Side-chain swaps in a nanobody against Moritella TusB

A helical alanine, ringed by aromatic and aliphatic side chains from the binder, marks the site that this nanobody (VHH) covers on the sulfurtransferase complex subunit TusB from Moritella. All structures and binding effects here are inferred by computation, and none is measured.

Target sequence: MLHIIKSSPFSKNTFIDSLAYLNDGDAVIFIQDAVVITASQHKYAKILQDLTSQISIYTLSEDLKARGLKCILGKQVSYSEFVNLTTVHLQTQTWN

Starting nanobody: EVQLVESGGGLVQPGGSLTLSCAASGSISSVLLMAWYRQAPGKKRELVAGIFSNGIIEYADSVKGRFTISRDNAKNSVYLQMNSLRAEDTAVYYCAVIYFKPRRRTHWGQGTLVTVSS

Modelled complex:
């Protein structure tokens, strides 16, 4: 399953809530305001860095660019790569 | 495989308090997150509180200031102190342990019922 996280972890607990539901082979992509988690040093940065060794963590390049942010954690992907991720995984779950 | 046993649920009046306990029967050496979730009738299971391996604590907005999560590493146990209980806190409460590993990451307890009713 691909988990699509849309909200900043600093405004909502949706990413933290999702952690219990990550199954084997699942991936996470941060889009919209959620891309900030991959672009700054914050209290979750070490946890997120360690998680990248265990699960595939992606962040949307277009949303980073639109917000003037640079990716420092996880793997940056284009919109076309994001579309491909939605076809590789049988199911998607959106977290608003 | 770890087993989680919740206890401490019951019937309580609004404004009352309860303490939930979760005892883990196996190793928690690779724990990423120990958490309490709850599921009210007709709702999805939602995060209530969590304590990360690095000591970070998070609460759902609806319980912040009323609930306190803690852990006792010597007893492999997690606690949820629930104060100023409200009718909307009525739910089955589940302990969860999320391991830092690539497979079989999340383990759930069987749940303990909390009913807040006058």
């Amino acid at each position: 399953m691909l988990h699509i996280i849309k909200s900043s972890p600093f405004s909502k607990n949706t990413f933290i809530d999702s952690l219990a539901y990550l199954n084997d082979g699942d991936a996470v992509i941060f889009i919209q305001d959620a891309v900030v988690i991959t672009a700054s040093q914050h209290k979750y940065a070490k946890i997120l860095q360690d998680l990248t060794s265990q699960i595939s963590i992606y962040t949307l390049s277009e949303d980073l660019k639109a917000r003037g942010l640079k990716c420092i954690l996880g793997k940056q992907v284009s919109y076309s790569e994001f579309v491909n991720l939605t076809t590789v995984h049988l199911q998607t779950q959106t977290w608003n | 495989e770890v087993q989680l046993v919740e206890s401490g649920g019951g019937l309580v009046q609004p404004g009352g308090s309860l303490t939930l306990s979760c005892a883990a029967s196996g190793s928690i050496s690779s724990v990423l997150l120990m958490a309490w979730y709850r599921q009210a009738p007709g709702k999805k299971r939602e995060l209530v509180a969590g304590i990360f391996s690095n000591g970070i604590i998070e609460y759902a907005d609806s319980v912040k200031g009323r609930f306190t999560i803690s852990r006792d590493n010597a007893k492999n146990s997690v606690y949820l102190q629930m104060n100023s209980l409200r009718a909307e806190d009525t739910a089955v409460y589940y302990c969860a342990v999320i391991y830092f590993k690539p497979r079989r990451r999340t383990h759930w307890g069987q749940g303990t019922l909390v009913t807040v009713s006058s």

Residues are numbered sequentially along each chain, without an antibody scheme. The alanine is target Ala20, and around it lie binder Tyr37 and Trp108 from the framework and Ile98 and Thr106 from the CDR3 loop. The binder's CDR2 loop faces target Ile16, Lys43, Tyr44 and Ile47, while CDR1 meets target Leu19 and Leu51. Each candidate is made from, and compared with, the best design so far, called the template. Swaps are always in the binder and carry forward only when a candidate becomes the template.

Candidate 1. The binder bearing leucine 33 to arginine and arginine 104 to aspartate is predicted to stick to the target about as well as the template. In CDR1, Leu33 rests against target Leu19, whereas arginine only grazes target Ile16. In CDR3, position 104 gives up its backbone hydrogen bond to target Asp24. New contacts elsewhere, including a hydrogen bond from binder Tyr37 to target Asp17, may offset these losses.

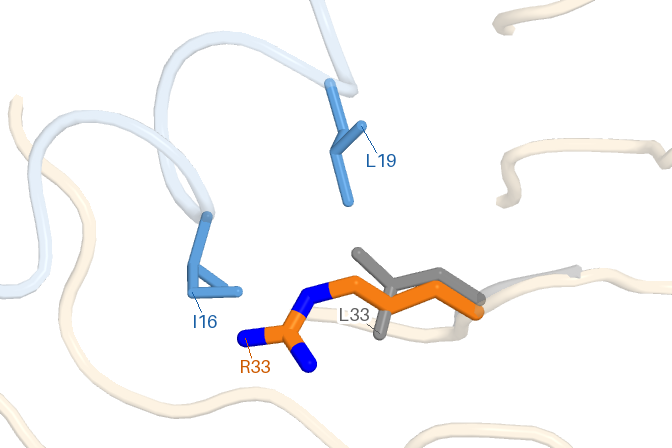
Leucine 33 to arginine beside target Ile16 and Leu19, with the old side chain gray, the new one orange and target residues blue. Each close-up shows one of several predicted models, with close polar atoms joined by dashes; the discussion ignores those that don't recur across predictions.

Candidate 2. The binder with phenylalanine 52 to valine and isoleucine 56 to methionine is expected to underperform the template. Both sit in CDR2. The Phe52 ring spans target Ile16, Leu19 and Ile47, but valine reaches only Ile47. Met56 keeps target Lys43 and adds Tyr44. Valine may be too short for this hydrophobic surface, though neither swap is tested alone.

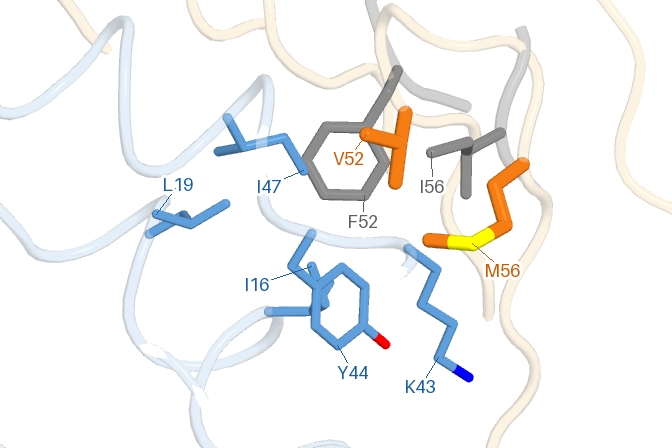
Phenylalanine 52 to valine and isoleucine 56 to methionine, with target Ile16, Leu19, Lys43, Tyr44 and Ile47.

Candidate 3. The mutant carrying phenylalanine 52 to isoleucine and isoleucine 98 to phenylalanine is predicted to bind far less avidly than the template. It has no reliable modelled placement, so its contacts are unknown. In the template, binder Ile98 lies against target Ala20, and a ring might crowd that close approach, although the swap at 52 could also contribute.

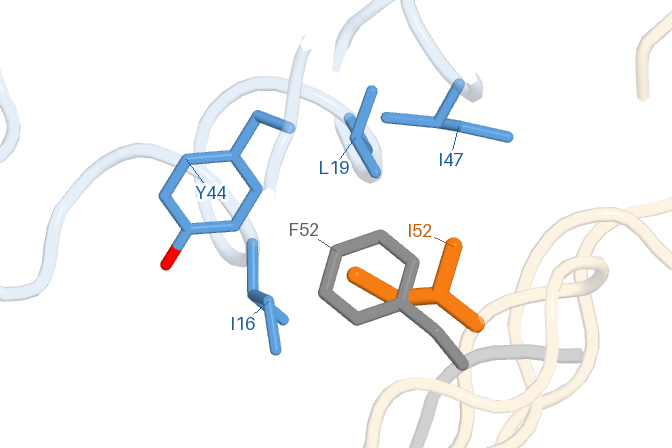
Phenylalanine 52 to isoleucine, with target Ile16, Leu19, Tyr44 and Ile47.

Candidate 4. When glutamate 58 to aspartate and isoleucine 98 to glutamate are modelled, the complex is greatly destabilized. No trustworthy arrangement emerges. In the template's CDR2, Glu58 forms a salt bridge with target Lys43 and a hydrogen bond with target Tyr44. Aspartate may fall short of both, while glutamate at 98 would put a charge against the nonpolar target Ala20.

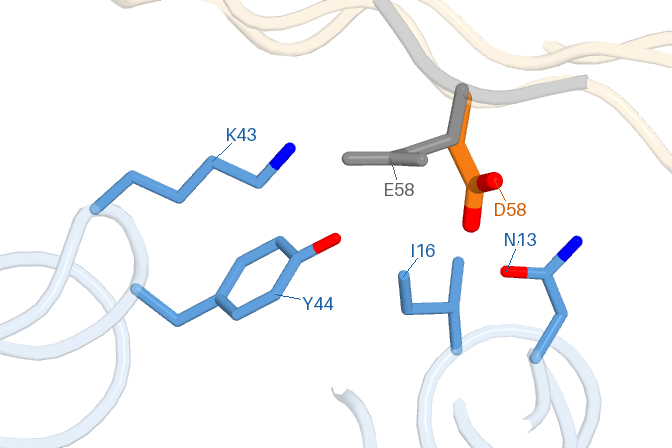
Glutamate 58 to aspartate, laid onto the template's pose, with target Asn13, Ile16, Lys43 and Tyr44.

Candidate 5. Under lysine 101 to glutamine and arginine 103 to phenylalanine, the binder's predicted affinity moves downward. In CDR3, either residue at 101 merely brushes target Gln54. Arg103 lies against target Asp24, whereas phenylalanine settles on target Leu22, Leu51 and Ile55. That added packing does not explain the decline, but removing positive charge near an acidic residue might.

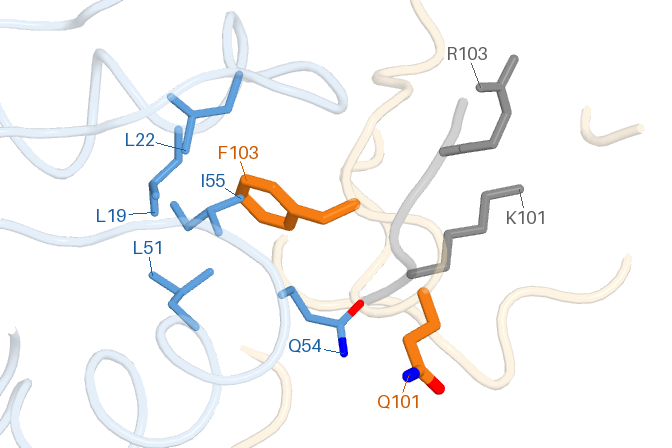
Arginine 103 to phenylalanine and lysine 101 to glutamine, with the old binder laid onto the new pose, near target Leu22, Leu51, Gln54 and Ile55.

Candidate 6. With leucine 32 to phenylalanine and phenylalanine 100 to methionine, the modelled complex seems about as tightly bound as before. The ring at CDR1 position 32 keeps target Leu51 and adds Ile47. In CDR3, position 100 loses target Asp50 but gains a backbone hydrogen bond to target Gln54. Gains and losses appear to balance.

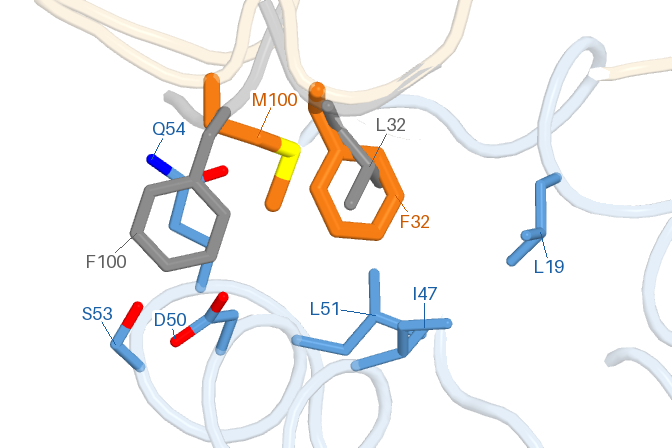
Phenylalanine 100 to methionine and leucine 32 to phenylalanine, with target Ile47, Asp50, Leu51 and Gln54.

Candidate 7. The binder bearing isoleucine 56 to aspartate is predicted to stick far worse than the template. Ile56 leans on target Lys43, and an acid might seem a natural partner, yet the variant finds no convincing position on the target. Much of a lysine is hydrocarbon, so the isoleucine probably supplies nonpolar cover that a short, strongly hydrated aspartate cannot.

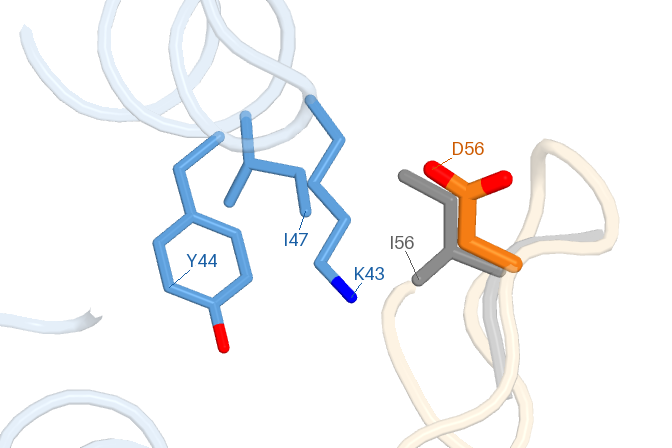
Isoleucine 56 to aspartate, with target Lys43, Tyr44 and Ile47.

Candidate 8. The binder with tyrosine 59 to arginine and arginine 105 to lysine is computed to underperform the template. CDR2 position 59 bonds to target Asn13 through its backbone, and that link survives. In CDR3, Arg105 skims target Leu22, Asn23, Gln54 and Ile55, while lysine makes no lasting contact. These small changes do not clearly account for the result.

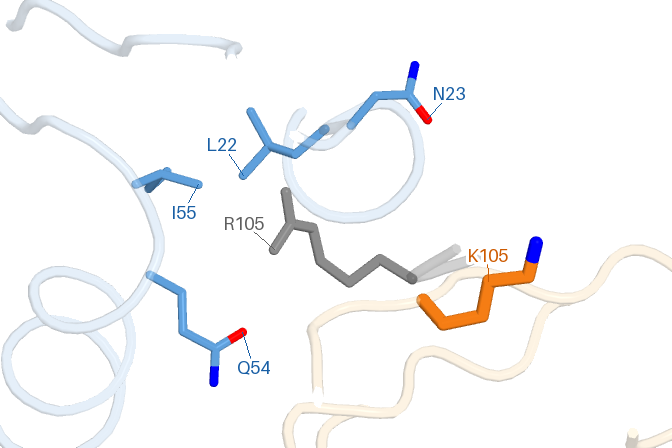
Arginine 105 to lysine, with target Leu22, Asn23, Gln54 and Ile55.

Candidate 9. The mutant carrying arginine 103 to lysine and threonine 106 to isoleucine is expected to bind far less avidly than the template. Its docking is too uncertain to read. Binder Thr106 both touches target Ala20 and hydrogen bonds to its backbone. Isoleucine removes the hydroxyl and adds bulk, a plausible cause, though this pair does not isolate it.

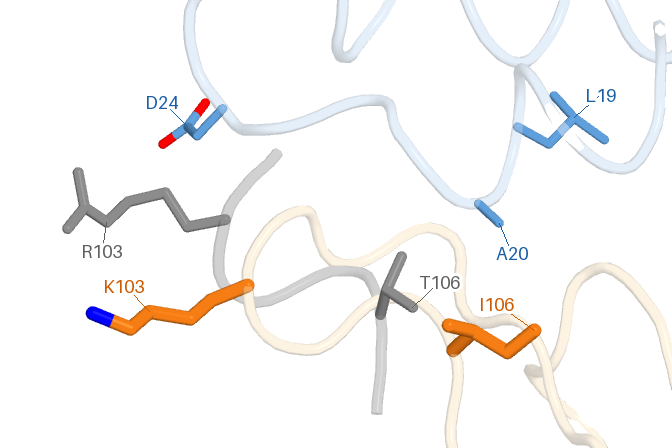
Threonine 106 to isoleucine and arginine 103 to lysine, with target Leu19, Ala20 and Asp24.

Candidate 10. When phenylalanine 100 to isoleucine and arginine 104 to leucine are modelled, the complex is stabilized. Ile100 retains the ring's contacts with target Asp50, Leu51 and Gln54 and adds a backbone hydrogen bond to Gln54. Where Arg104 offers a backbone hydrogen bond to target Asp24, leucine nestles against target Leu22, Leu51 and Ile55. Covering that greasy patch from this position may help, as may the new bond. Both swaps enter the template.

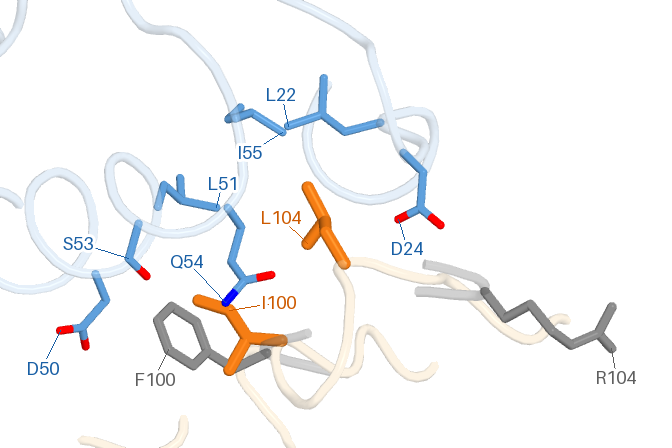
Phenylalanine 100 to isoleucine and arginine 104 to leucine, with target Leu22, Asp24, Asp50, Leu51, Gln54 and Ile55.

Candidate 11. Under leucine 32 to tyrosine and glutamate 58 to arginine, predicted affinity hardly moves. Binder position 32 shifts from target Leu51 to Ile47, hydrogen bonding to its backbone. Arg58 replaces the salt bridge to target Lys43 with a nearby like charge, but it keeps a hydrogen bond to target Tyr44 and adds bonds to target Asn13 and the Pro9 backbone. These may compensate for the repulsion.

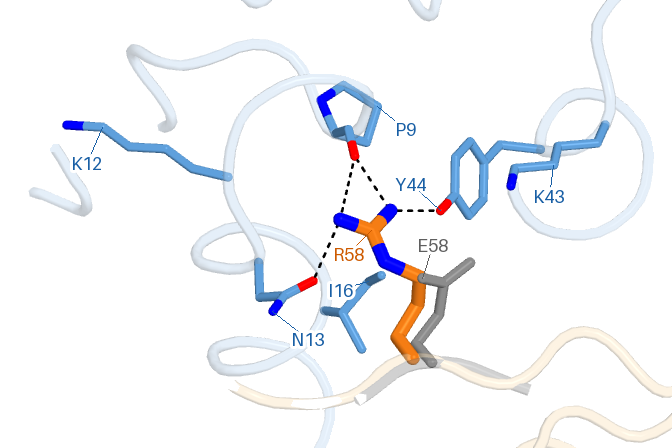
Glutamate 58 to arginine, with target Pro9, Asn13, Ile16, Lys43 and Tyr44.

Candidate 12. With isoleucine 98 to valine and arginine 103 to lysine, the modelled complex seems more tightly bound. Valine stays on target Ala20 and lets go of Leu19, while lysine preserves the salt bridge that Arg103 makes with target Asp24 in the current template. The contacts offer no clear explanation, though a smaller residue may fit more easily against the helix. Both swaps carry forward.

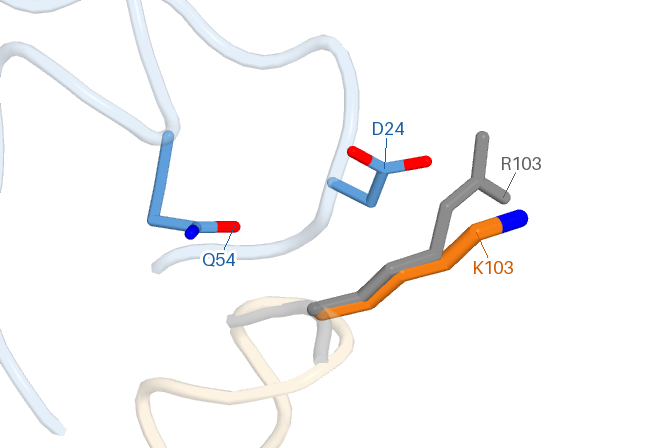
Arginine 103 to lysine, with target Asp24 and Gln54.

Candidate 13. The binder bearing phenylalanine 52 to leucine is predicted to stick better than the template. Leucine keeps target Ile16 and Ile47 and trades Leu19 for Tyr44. Nearby, binder Asn54 gains a hydrogen bond to the backbone of target Lys43, and both it and binder Leu32 now meet target Ile47. Leucine may let CDR2 seat more snugly, outweighing losses that include the salt bridge from binder Lys103. This candidate becomes the template.

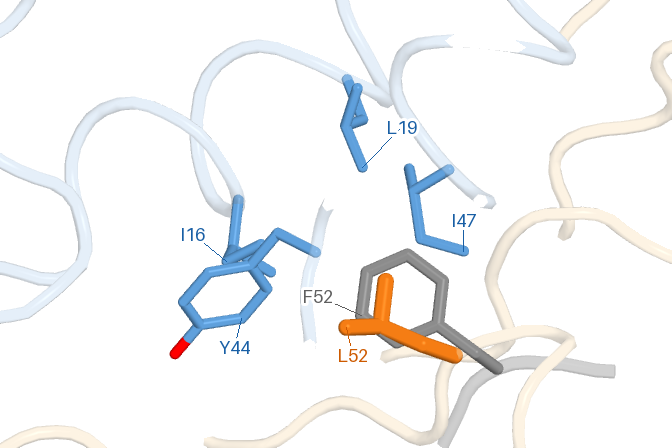
Phenylalanine 52 to leucine, with target Ile16, Leu19, Tyr44 and Ile47.

Candidate 14. The binder with leucine 32 to arginine and leucine 52 to aspartate is expected to underperform the template. Arg32 leaves target Leu51 and forms a salt bridge with target Asp50. Asp52 loses target Ile16 and Tyr44, and binder Asn54 loses its hydrogen bond and packing. A carboxylate on this hydrophobic surface probably costs more than the salt bridge returns.

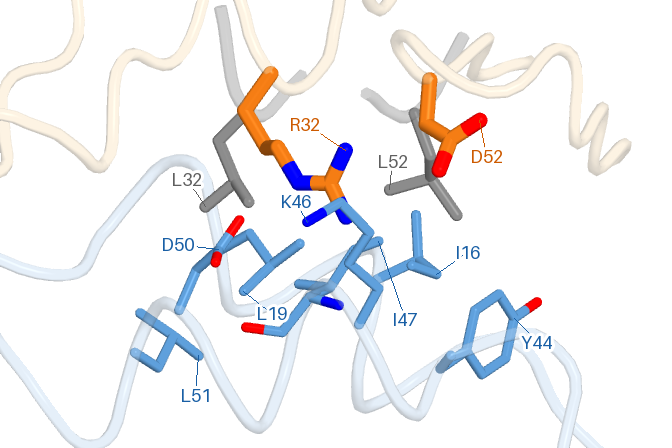
Leucine 32 to arginine and leucine 52 to aspartate, with target Ile16, Tyr44, Lys46, Ile47, Asp50 and Leu51.

Candidate 15. The mutant carrying proline 102 to serine and leucine 104 to valine is predicted to bind less avidly than the template. Either residue at CDR3 position 102 scarcely reaches target Gln54. Val104 keeps target Leu22 and picks up Gln54 and a backbone hydrogen bond to Asp24, but loses Leu51 and Ile55. Poorer coverage of that patch may be responsible, as may a looser loop without proline.

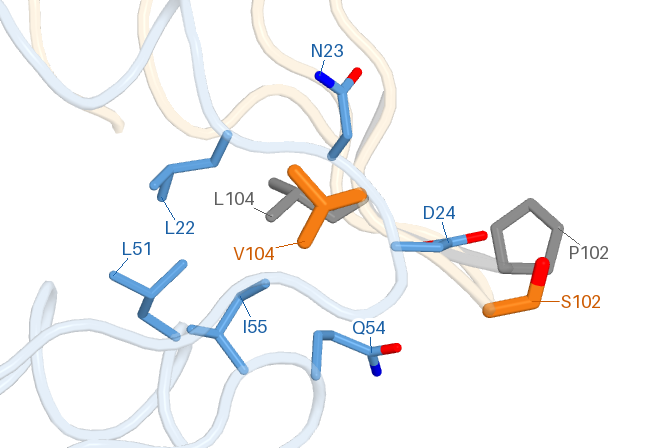
Leucine 104 to valine and proline 102 to serine, with target Leu22, Asp24, Leu51, Gln54 and Ile55.

Candidate 16. When leucine 32 to phenylalanine is modelled, the stability of the complex is essentially unaffected. The ring adds target Leu19 to the existing contacts with Ile47 and Leu51. However, binder Ile100 and Leu104 both lose target Leu51, so the larger residue seems only to redistribute the packing.

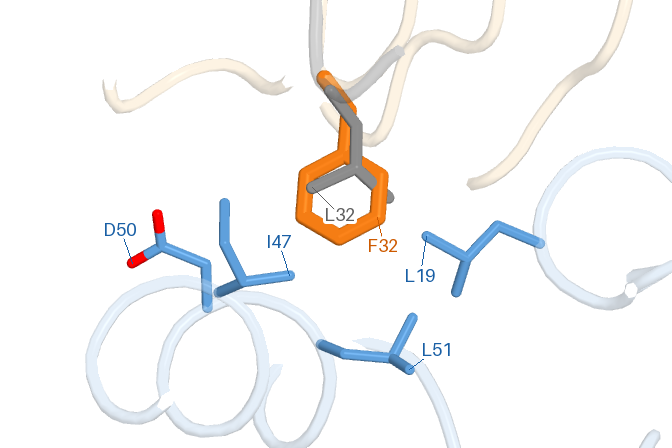
Leucine 32 to phenylalanine, with target Leu19, Ile47, Asp50 and Leu51.

Candidate 17. Under asparagine 54 to threonine, computed affinity stays about level. This CDR2 position loses its hydrogen bond to the backbone of target Lys43, keeps Ile47 and adds Lys46. Binder Lys103 also regains its salt bridge with target Asp24, which may help even the exchange.

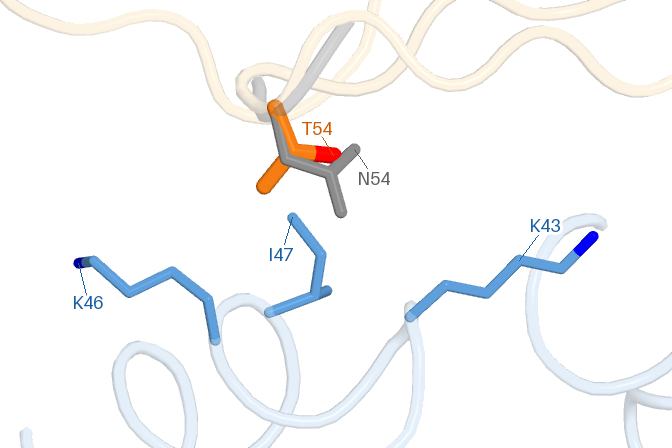
Asparagine 54 to threonine, with target Lys43, Lys46 and Ile47.

Candidate 18. With leucine 52 to phenylalanine and asparagine 54 to threonine, the modelled complex seems more loosely bound. The ring returns to target Leu19 at the expense of Tyr44, and Thr54 makes only glancing contact with target Lys46 and Ile47. Since threonine alone is neutral, phenylalanine is the likely cause, perhaps because it holds the neighbouring part of CDR2 away.

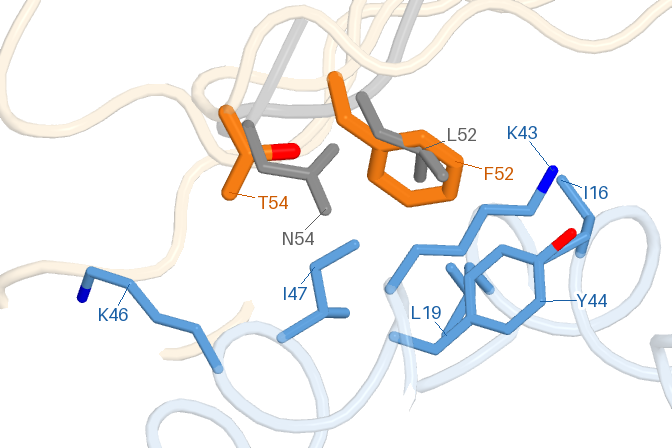
Leucine 52 to phenylalanine and asparagine 54 to threonine, with target Ile16, Leu19, Lys43, Tyr44, Lys46 and Ile47.

The best design is candidate 13, which is predicted to bind far better than the starting nanobody. It carries phenylalanine 52 to leucine, isoleucine 98 to valine, phenylalanine 100 to isoleucine, arginine 103 to lysine and arginine 104 to leucine.

Final nanobody: EVQLVESGGGLVQPGGSLTLSCAASGSISSVLLMAWYRQAPGKKRELVAGILSNGIIEYADSVKGRFTISRDNAKNSVYLQMNSLRAEDTAVYYCAVVYIKPKLRTHWGQGTLVTVSS

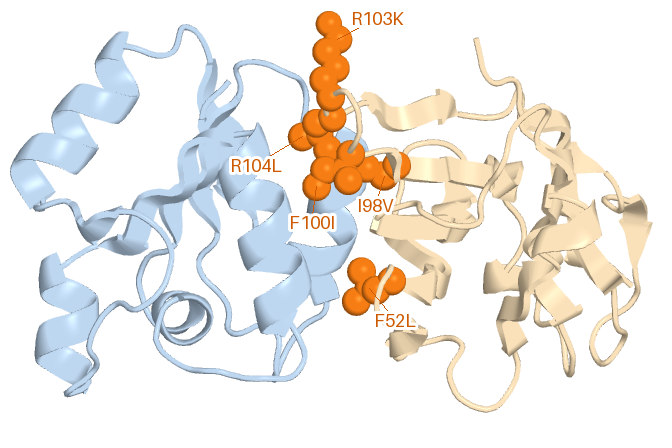
The whole final complex, with the target pale blue, the binder pale orange and the side chains that differ from the start as orange spheres.

For this target, the predictions favor medium-sized aliphatic side chains on the hydrophobic patches. The clearest case is leucine at binder position 52, against target Ile16, Tyr44 and Ile47. Binder Ile100 and Leu104, favored as a pair, cover the area around target Leu22, Leu51 and Ile55. At target Ala20, the preferred design keeps binder Tyr37, Thr106 and Trp108 and has a compact valine at 98, a choice tested only together with Lys103, which faces target Asp24.

The predictions also favor keeping nonpolar Ile56 against target Lys43, and a long hydrogen-bonding side chain at binder position 58 to reach target Tyr44. Binder positions 32 and 54 allow some variety without a predicted gain. The swap most clearly to avoid is aspartate at 56. Paired swaps also caution against valine, isoleucine or aspartate at 52, a ring or an acid at 98, a shorter residue than leucine on the patch at 104, and loss of the hydroxyl at 106.